Student: How does a binder grip a site made largely of loops, where oily side chains and exposed backbone lie among polar and charged groups?

Tutor: It has to cover the oily parts while supplying partners for the polar groups it takes away from water. That is the problem posed by this DUF5397 family protein from Acidithiobacillus, and the binder is a nanobody. Every structure and binding effect we discuss is computed, not measured.

Student: The target sequence is MPPLLENVLYNHEIRRVPMQPHIAGFPHPELIGTFRQFGPFGIPYQILKEGHDTVKGWTVEIEVPQTGERLEYPLKDALDDPEAR

The starting nanobody is QVQLQESGGGLVQAGESLRLSCAASGGTSSIAIMGWFRQAPGKEREFVASIRWSDGNTYAMDFVKGRFTISRDNSKNTLYLQMNSLKPEDTAVYYCAALNSLSGYNPKLQFPYWGQGTQVTVSS

Folding the sequences together gives this model.
Amino acid sequence: MPPLLENVLYNHEIRRVPMQPHIAGFPHPELIGTFRQFGPFGIPYQILKEGHDTVKGWTVEIEVPQTGERLEYPLKDALDDPEAR
Amino acid sequence: QVQLQESGGGLVQAGESLRLSCAASGGTSSIAIMGWFRQAPGKEREFVASIRWSDGNTYAMDFVKGRFTISRDNSKNTLYLQMNSLKPEDTAVYYCAALNSLSGYNPKLQFPYWGQGTQVTVSS
Repeated sequence: MPPLLENVLYNHEIRRVPMQPHIAGFPHPELIGTFRQFGPFGIPYQILKEGHDTVKGWTVEIEVPQTGERLEYPLKDALDDPEAR
Repeated sequence: QVQLQESGGGLVQAGESLRLSCAASGGTSSIAIMGWFRQAPGKEREFVASIRWSDGNTYAMDFVKGRFTISRDNSKNTLYLQMNSLKPEDTAVYYCAALNSLSGYNPKLQFPYWGQGTQVTVSS
């Protein structure tokens, strides 16, 4: 079965020094552990933990329960995605 | 082009069971995932459960876990949803959906193929 996520998730830019402290911290810790869907008609995913603060904004690490695949996903897109329960 | 047809909906009393079916036809050889969504009056459509067609691996949301079972019959290209211990809160239109790997990329992994829906009404 081809990976379902490779085609919808794209590279996010990594800051030149990703290990440098970012004093602001992850802006939405309340999202960790919650489920959302890839859009209004999408398969659910779980937000596992914060990702990285990049030039395009923060990311989160997500898991798709159906497949067990883990990947980094833009926080901006996660905020736009519907909640799932 | 995948086409989906649900059946098995109806009116039942709380605590009873129903089995929904969804027959798939058309380009079914490339179906990757099939699933069930539901939409109650005045609410947004919500994911219920899905099954990966290649190996039968299933996933169901916690609000139905233990009561609903998704399954398939590969020989008939048919998806099932067994719904036990039904509650009035389960009243909704239930939709079958399919993700077909040959239909092109879905940028947000949204299901492109849908049935017409079948009404399930659970009275108290």

Numbering runs sequentially along each chain, with no antibody scheme. Where does the nanobody sit?

Tutor: Its CDR3 and nearby framework meet the target's loop from Phe38 to Ile43, and the adjoining Pro44. CDR1 and CDR2 gather around the target's Gln66, and more framework lies against the target's last residue, Arg85.

Student: Is changing the binder's tyrosine 105 to arginine likely to make it stickier?

Tutor: No, likely unchanged. Neither side chain at this CDR3 position keeps a steady hold on the target. The binder's Gln110 loses its hydrogen bond to the backbone of target Phe41, at no evident cost. We keep the starting design.

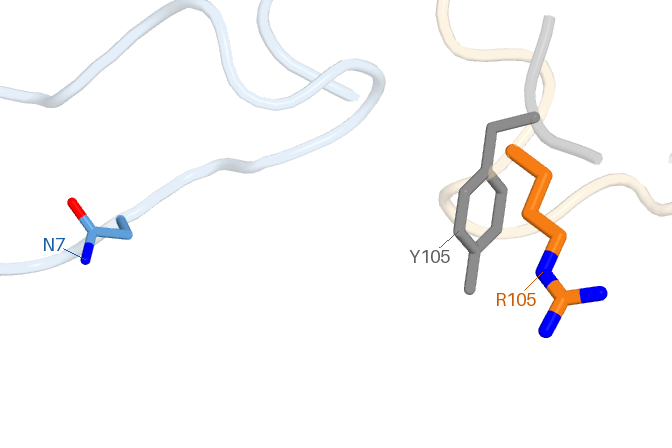
Tyrosine 105 to arginine near target Asn7, with the old side chain gray, the new one orange and the target blue, as in all the close-ups. Only one of the repeated predictions is pictured each time, with dashes for its possible hydrogen bonds; the text counts only contacts that most of the models share.

Student: True or false: the leucine 109 to tyrosine mutant is predicted to bind less tightly than the starting design.

Tutor: False; it is predicted to bind more tightly. In CDR3, leucine rests against the target's Phe38. Tyrosine keeps that contact, reaches Ile43, Val64 and Thr67, hydrogen bonds to Thr67 and Glu69, and pairs its backbone with that of Ile43. An oily ring with a polar tip seems well suited to this mixed patch. The binder's Lys108 also gains a salt bridge to target Glu69 and its Phe47 meets target Ile43, although its Gln110 lets go of target Phe41. This mutant becomes the current lead.

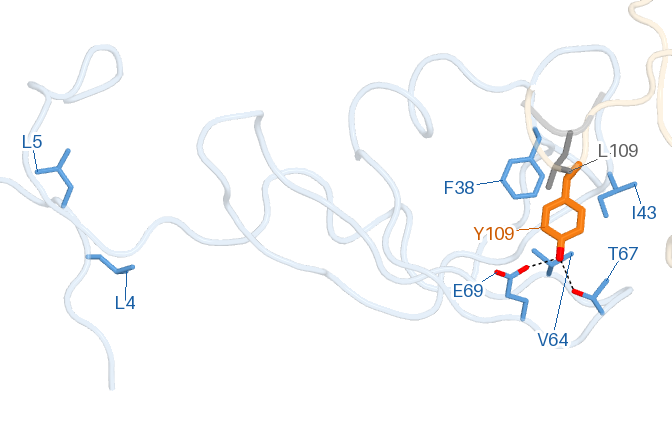
Leucine 109 to tyrosine, with target Phe38, Ile43, Val64, Thr67 and Glu69.

Student: How does tyrosine 109 to methionine alter the way the binder recognises the target?

Tutor: Predicted recognition worsens. Methionine still touches the target's Phe38 and Ile43 and keeps the backbone pairing, but misses Val64 and forms no hydrogen bonds with Thr67 or Glu69. The salt bridge from binder Lys108 goes too. A flexible, oily chain apparently serves only part of this patch, so tyrosine stays.

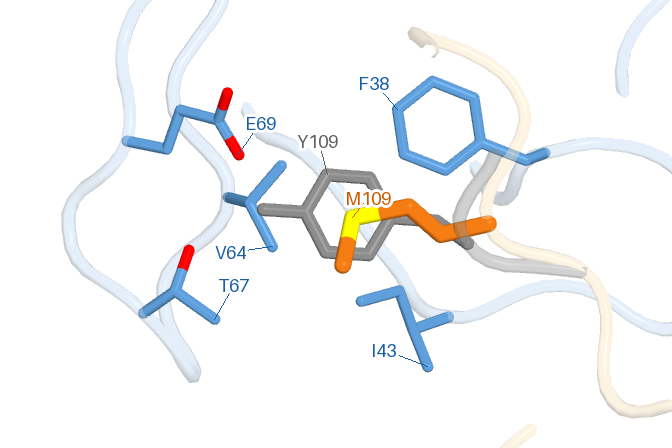
Tyrosine 109 to methionine, with target Phe38, Ile43, Val64, Thr67 and Glu69.

Student: Up, down, or flat: how does tyrosine 109 to glycine affect predicted binding?

Tutor: Down. With no side chain, only the backbone hydrogen bond to target Ile43 survives at this position, and binder Lys108 again loses its salt bridge. That suggests the backbone pairing cannot stand in for the ring and its hydroxyl.

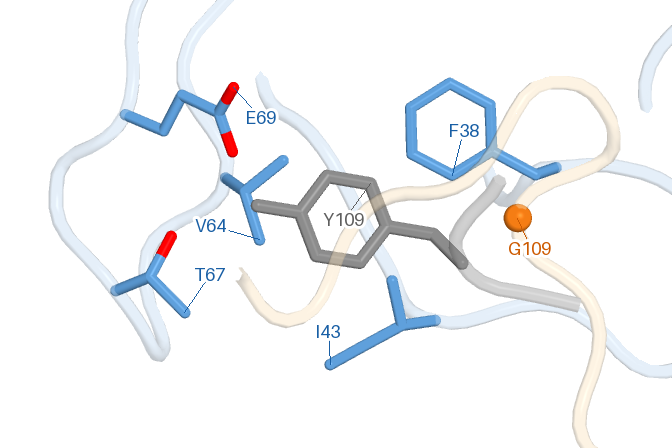
Tyrosine 109 to glycine, with target Phe38, Ile43, Val64, Thr67 and Glu69.

Student: Does predicted binding rise after isoleucine 33 to valine?

Tutor: No, it falls. This CDR1 isoleucine leans on the target's Gln66, which valine, a carbon shorter, only grazes. The binder's Asn57 loses its hydrogen bond to the Gln66 backbone, Tyr59 loses touch with Gln66, and Tyr109 loses its bond to target Thr67. New hydrogen bonds from binder Phe47 and Arg52 do not appear to compensate. Isoleucine probably helps seat this target loop, and we keep it.

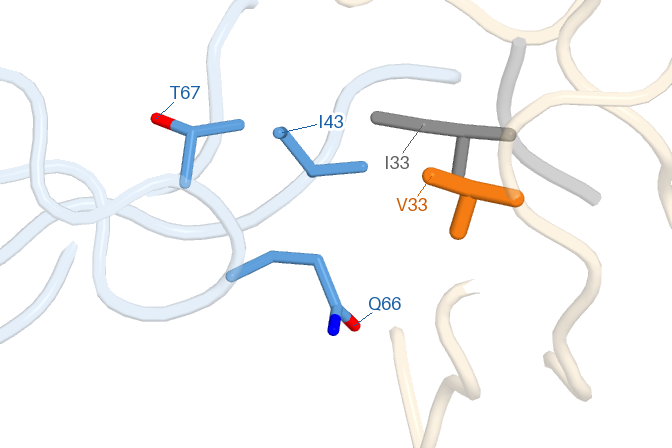
Isoleucine 33 to valine, with target Ile43, Gln66 and Thr67.

Student: Is phenylalanine 111 to tyrosine likely to make the binder stickier?

Tutor: No, likely far less sticky. This CDR3 phenylalanine lies against the target's Gly42 and Ile43 while its backbone hydrogen bonds to that of Phe41. With tyrosine, the prediction finds no trustworthy placement for the binder. There may be no room or partner for the added hydroxyl, but there are no reliable contacts to confirm that.

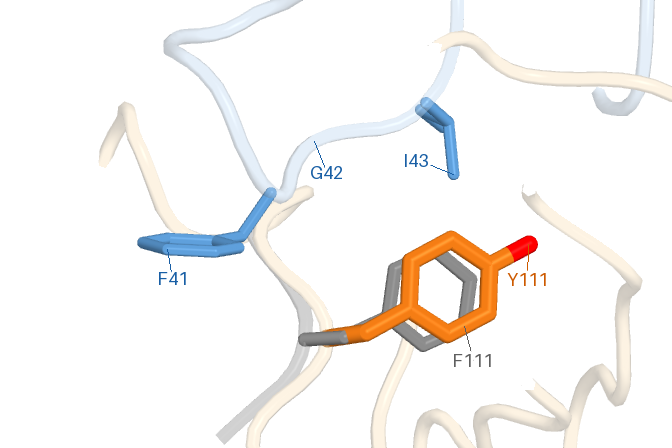
Phenylalanine 111 to tyrosine, with target Phe41, Gly42 and Ile43.

Student: True or false: arginine 52 to asparagine is expected to bind less tightly than the current lead.

Tutor: False; expected binding is roughly equal. Arginine in CDR2 just brushes the target's Gln66 and Thr67, and asparagine brushes only Gln66. The mutant also lacks the salt bridge from binder Glu46 to target Arg85 and the bond from binder Asn57 to the Gln66 backbone, so neither looks decisive. Arginine stays.

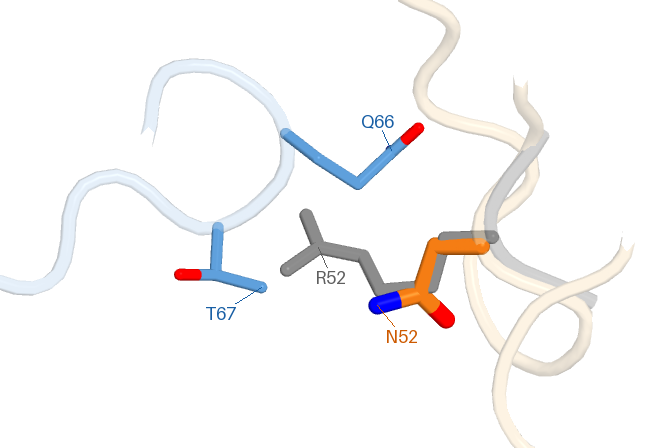
Arginine 52 to asparagine, with target Gln66 and Thr67.

Student: How does tyrosine 59 to phenylalanine alter recognition?

Tutor: Predicted recognition improves. Both rings at this CDR2 position sit against the target's Pro44, Pro65 and Gln66, so the contacts alone do not explain the gain. Prolines offer good surfaces for an aromatic ring, and the hydroxyl makes no hydrogen bond to the target, so removing it may spare the cost of drawing a polar group out of water. This mutant, which keeps Tyr109, becomes the current lead.

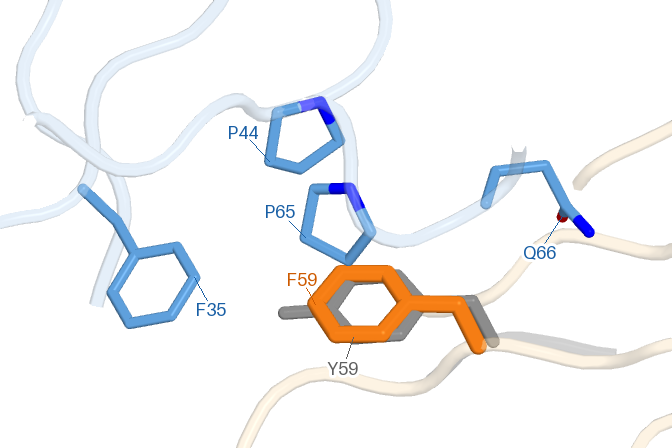
Tyrosine 59 to phenylalanine, with target Phe35, Pro44, Pro65 and Gln66.

Student: Up, down, or flat for serine 101 to glutamate?

Tutor: Flat, in the prediction. Neither residue at this CDR3 position makes lasting contact with the target, so the added charge has no partner there. The change is not kept.

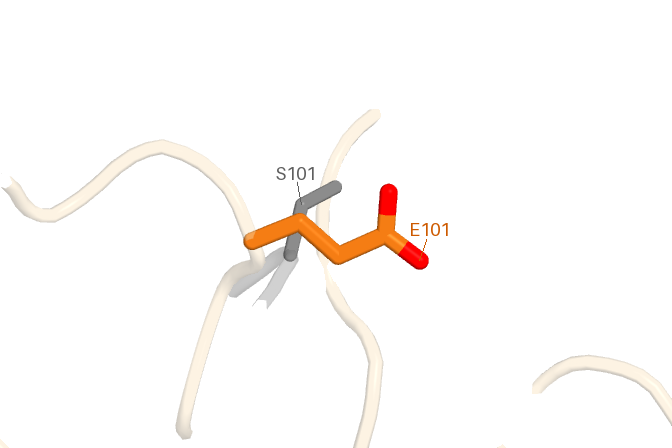
Serine 101 to glutamate, with no target residue close enough to be drawn.

Student: Does modelled binding rise after leucine 99 to isoleucine?

Tutor: No, it stays flat. Leucine in CDR3 has no regular target contact, and isoleucine only skims the target's Ile43. The binder's Tyr109 sits less snugly against target Thr67 and Glu69 but keeps its hydrogen bonds to them. Leucine stays.

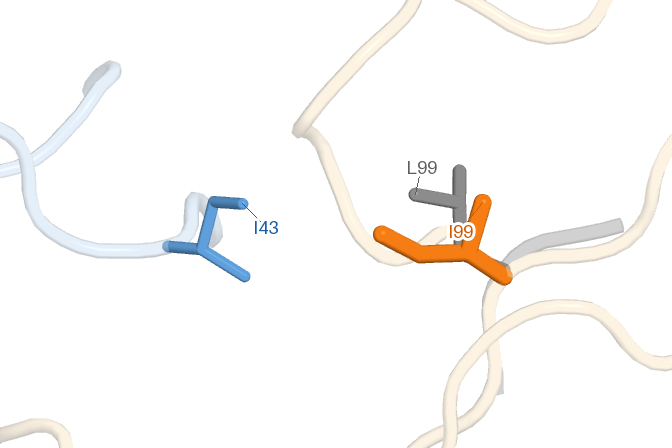
Leucine 99 to isoleucine, with target Ile43.

Student: Is isoleucine 51 to leucine likely to make the binder stickier?

Tutor: No, likely unchanged. This CDR2 residue hydrogen bonds to the target's Gln66 through its backbone, which leucine does equally well. The current lead stands.

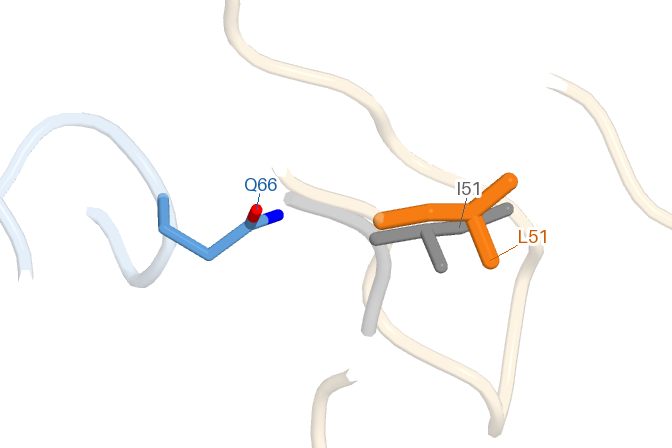
Isoleucine 51 to leucine, with target Gln66.

Student: True or false: serine 103 to aspartate is predicted to bind less tightly than the current lead.

Tutor: False; predicted binding is about the same. This CDR3 position has no stable target contact with either side chain. The binder's Tyr109 eases away from target Glu69 while remaining hydrogen bonded to it. We keep serine.

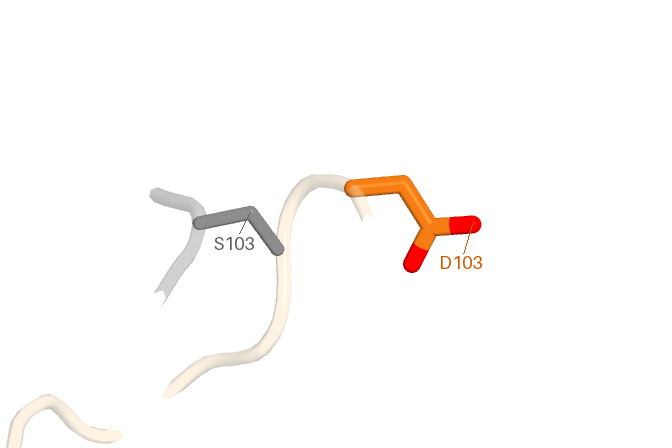
Serine 103 to aspartate, with the old binder laid onto the new pose and no target residue near enough to be drawn.

Student: What does phenylalanine 111 to alanine do to recognition?

Tutor: Predicted recognition worsens sharply, and the binder has no convincing position on the target. Alanine removes the ring that covers target Gly42 and Ile43. It could in principle still bond to the backbone of Phe41, so the ring is presumably what holds this part of CDR3 in place.

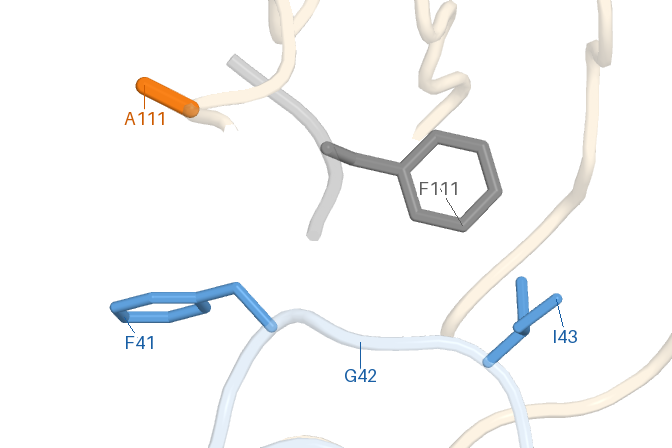
Phenylalanine 111 to alanine, with the mutant laid onto the earlier design's pose beside target Phe41, Gly42 and Ile43.

Student: Up, down, or flat for phenylalanine 111 to glutamate?

Tutor: Far down, by the prediction. The binder shifts, and glutamate makes only glancing contact with target Phe41, losing the backbone bond and the hold on Gly42 and Ile43. The salt bridges from binder Glu46 and Lys108 vanish, as does the bond from binder Ile51 to target Gln66. A carboxylate is probably a poor match for a nonpolar surface.

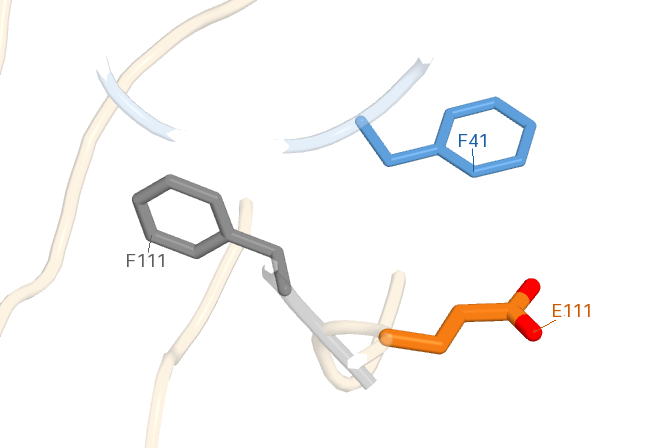
Phenylalanine 111 to glutamate, with the old binder laid onto the new pose beside target Phe41.

Student: Does predicted binding rise after phenylalanine 59 to methionine?

Tutor: No, it falls. Methionine reaches the same target residues, Pro44, Pro65 and Gln66, and binder Arg38 even moves away from the like charge of target Arg85, so the contacts do not account for the drop. Perhaps a flat, rigid ring fits the prolines better than a flexible chain. Phenylalanine stays.

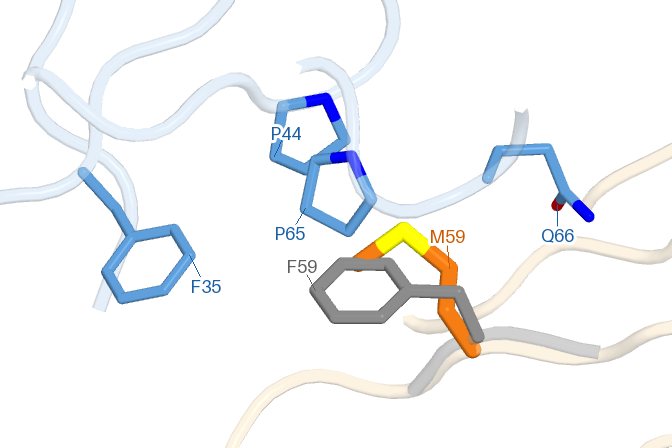
Phenylalanine 59 to methionine, with target Phe35, Pro44, Pro65 and Gln66.

Student: Is arginine 52 to glutamine likely to make the binder stickier?

Tutor: No, likely unchanged. Glutamine touches the target's Gln66 and Thr67 as lightly as arginine does. Together with the asparagine mutant, this suggests the positive charge contributes little. The change is not kept.

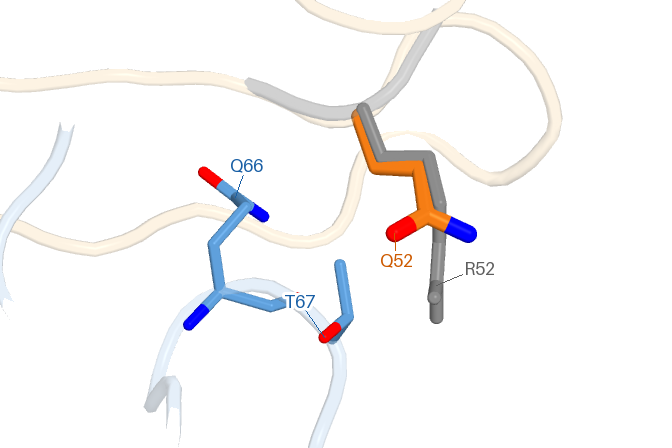
Arginine 52 to glutamine, with target Gln66 and Thr67.

Student: True or false: serine 54 to aspartate is expected to bind less tightly than the current lead.

Tutor: False; expected binding is roughly equal. This part of CDR2 does not steadily engage the target before or after the change, and serine stays.

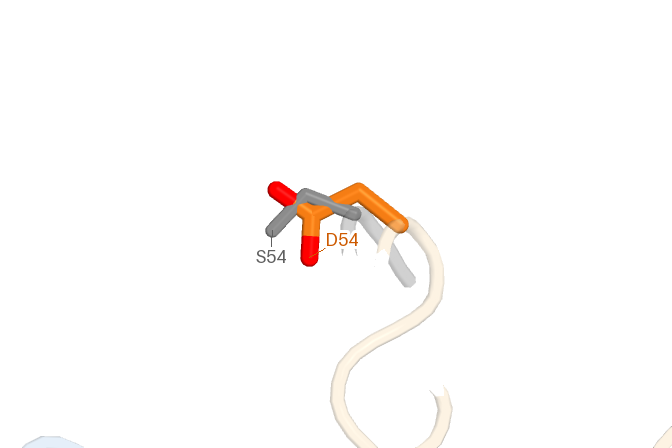
Serine 54 to aspartate, with no target residue close enough to be drawn.

Student: How does phenylalanine 111 to valine alter recognition?

Tutor: Predicted recognition worsens greatly. Valine keeps none of the ring's contacts, nor the backbone bond to target Phe41. The binder's Tyr109 leaves target Phe38, and its Lys108 trades target Glu69 for Asp81. Binder Pro107 and Pro112 pick up target Phe38 and Phe41, but that does not restore predicted binding. Oiliness alone seems insufficient without phenylalanine's size and shape.

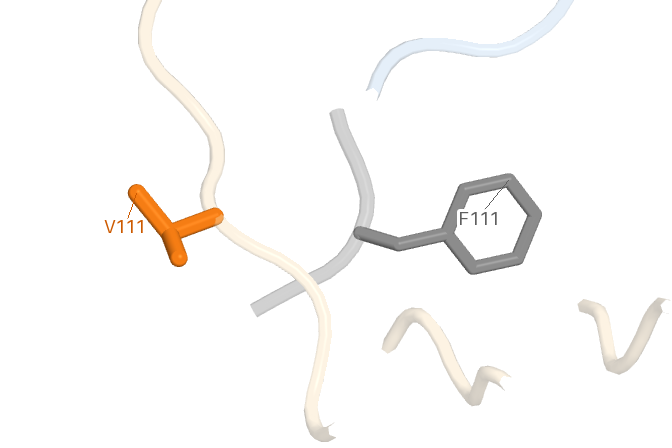
Phenylalanine 111 to valine, with the old binder laid onto the new pose and no target residue near enough to be drawn.

Student: Up, down, or flat for serine 50 to tryptophan?

Tutor: Steeply down, in the prediction. This small CDR2 serine hydrogen bonds to the target's Gln66, and with tryptophan no dependable arrangement of the complex emerges. The bulky ring plausibly crowds the site as well as removing serine's bond, though this mutant cannot separate the two effects.

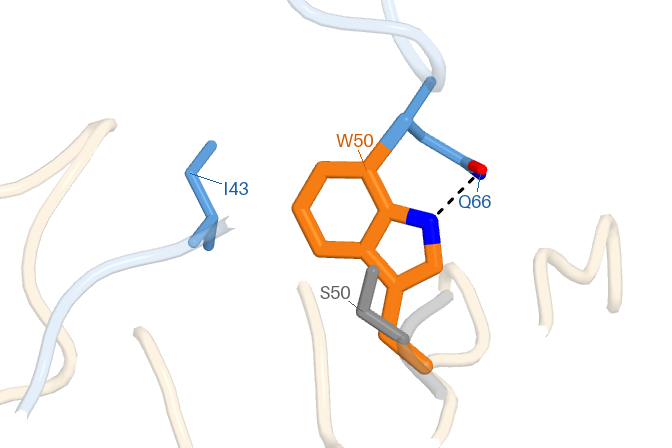
Serine 50 to tryptophan, with target Ile43 and Gln66.

Student: Which design comes out best overall?

Tutor: The one carrying leucine 109 to tyrosine and tyrosine 59 to phenylalanine. It is predicted to bind far better than the start, with moderate confidence in the modelled interface.

Its sequence is QVQLQESGGGLVQAGESLRLSCAASGGTSSIAIMGWFRQAPGKEREFVASIRWSDGNTFAMDFVKGRFTISRDNSKNTLYLQMNSLKPEDTAVYYCAALNSLSGYNPKYQFPYWGQGTQVTVSS

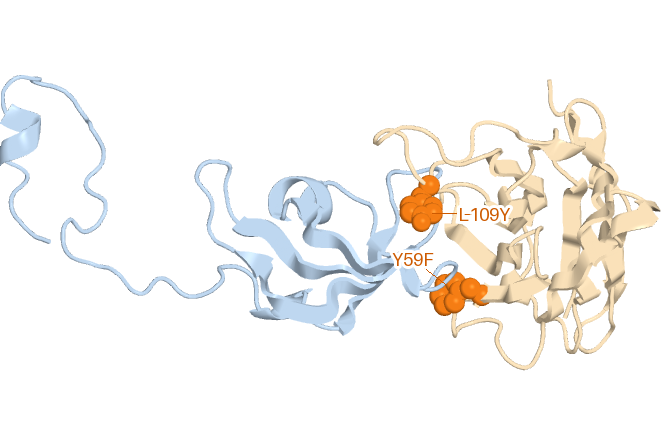
The final complex, with the target pale blue, the binder pale orange and the side chains that differ from the start as orange spheres.

Student: So what does this target want from a binder?

Tutor: The predictions favor aromatic rings matched to their surroundings. At binder position 111 they favor phenylalanine over the target's Gly42 and Ile43, with its backbone bonded to Phe41. At 109 they favor tyrosine, which covers the target's Phe38, Ile43 and Val64 and hydrogen bonds to Thr67 and Glu69. At 59, against the target's prolines, they prefer phenylalanine with no hydroxyl.

Around the target's Gln66, they favor keeping the binder's Ile33 and its small, polar Ser50. Binder Phe37, Phe47, Met61, Phe63 and Trp114 supply further nonpolar contact, though no mutant tests them.

The predictions argue against shrinking, charging or hydroxylating Phe111, giving up the ring at 109 or 59, shortening Ile33, or putting a bulky ring at 50. They show nothing gained from new charges at positions that have no steady contact with the target.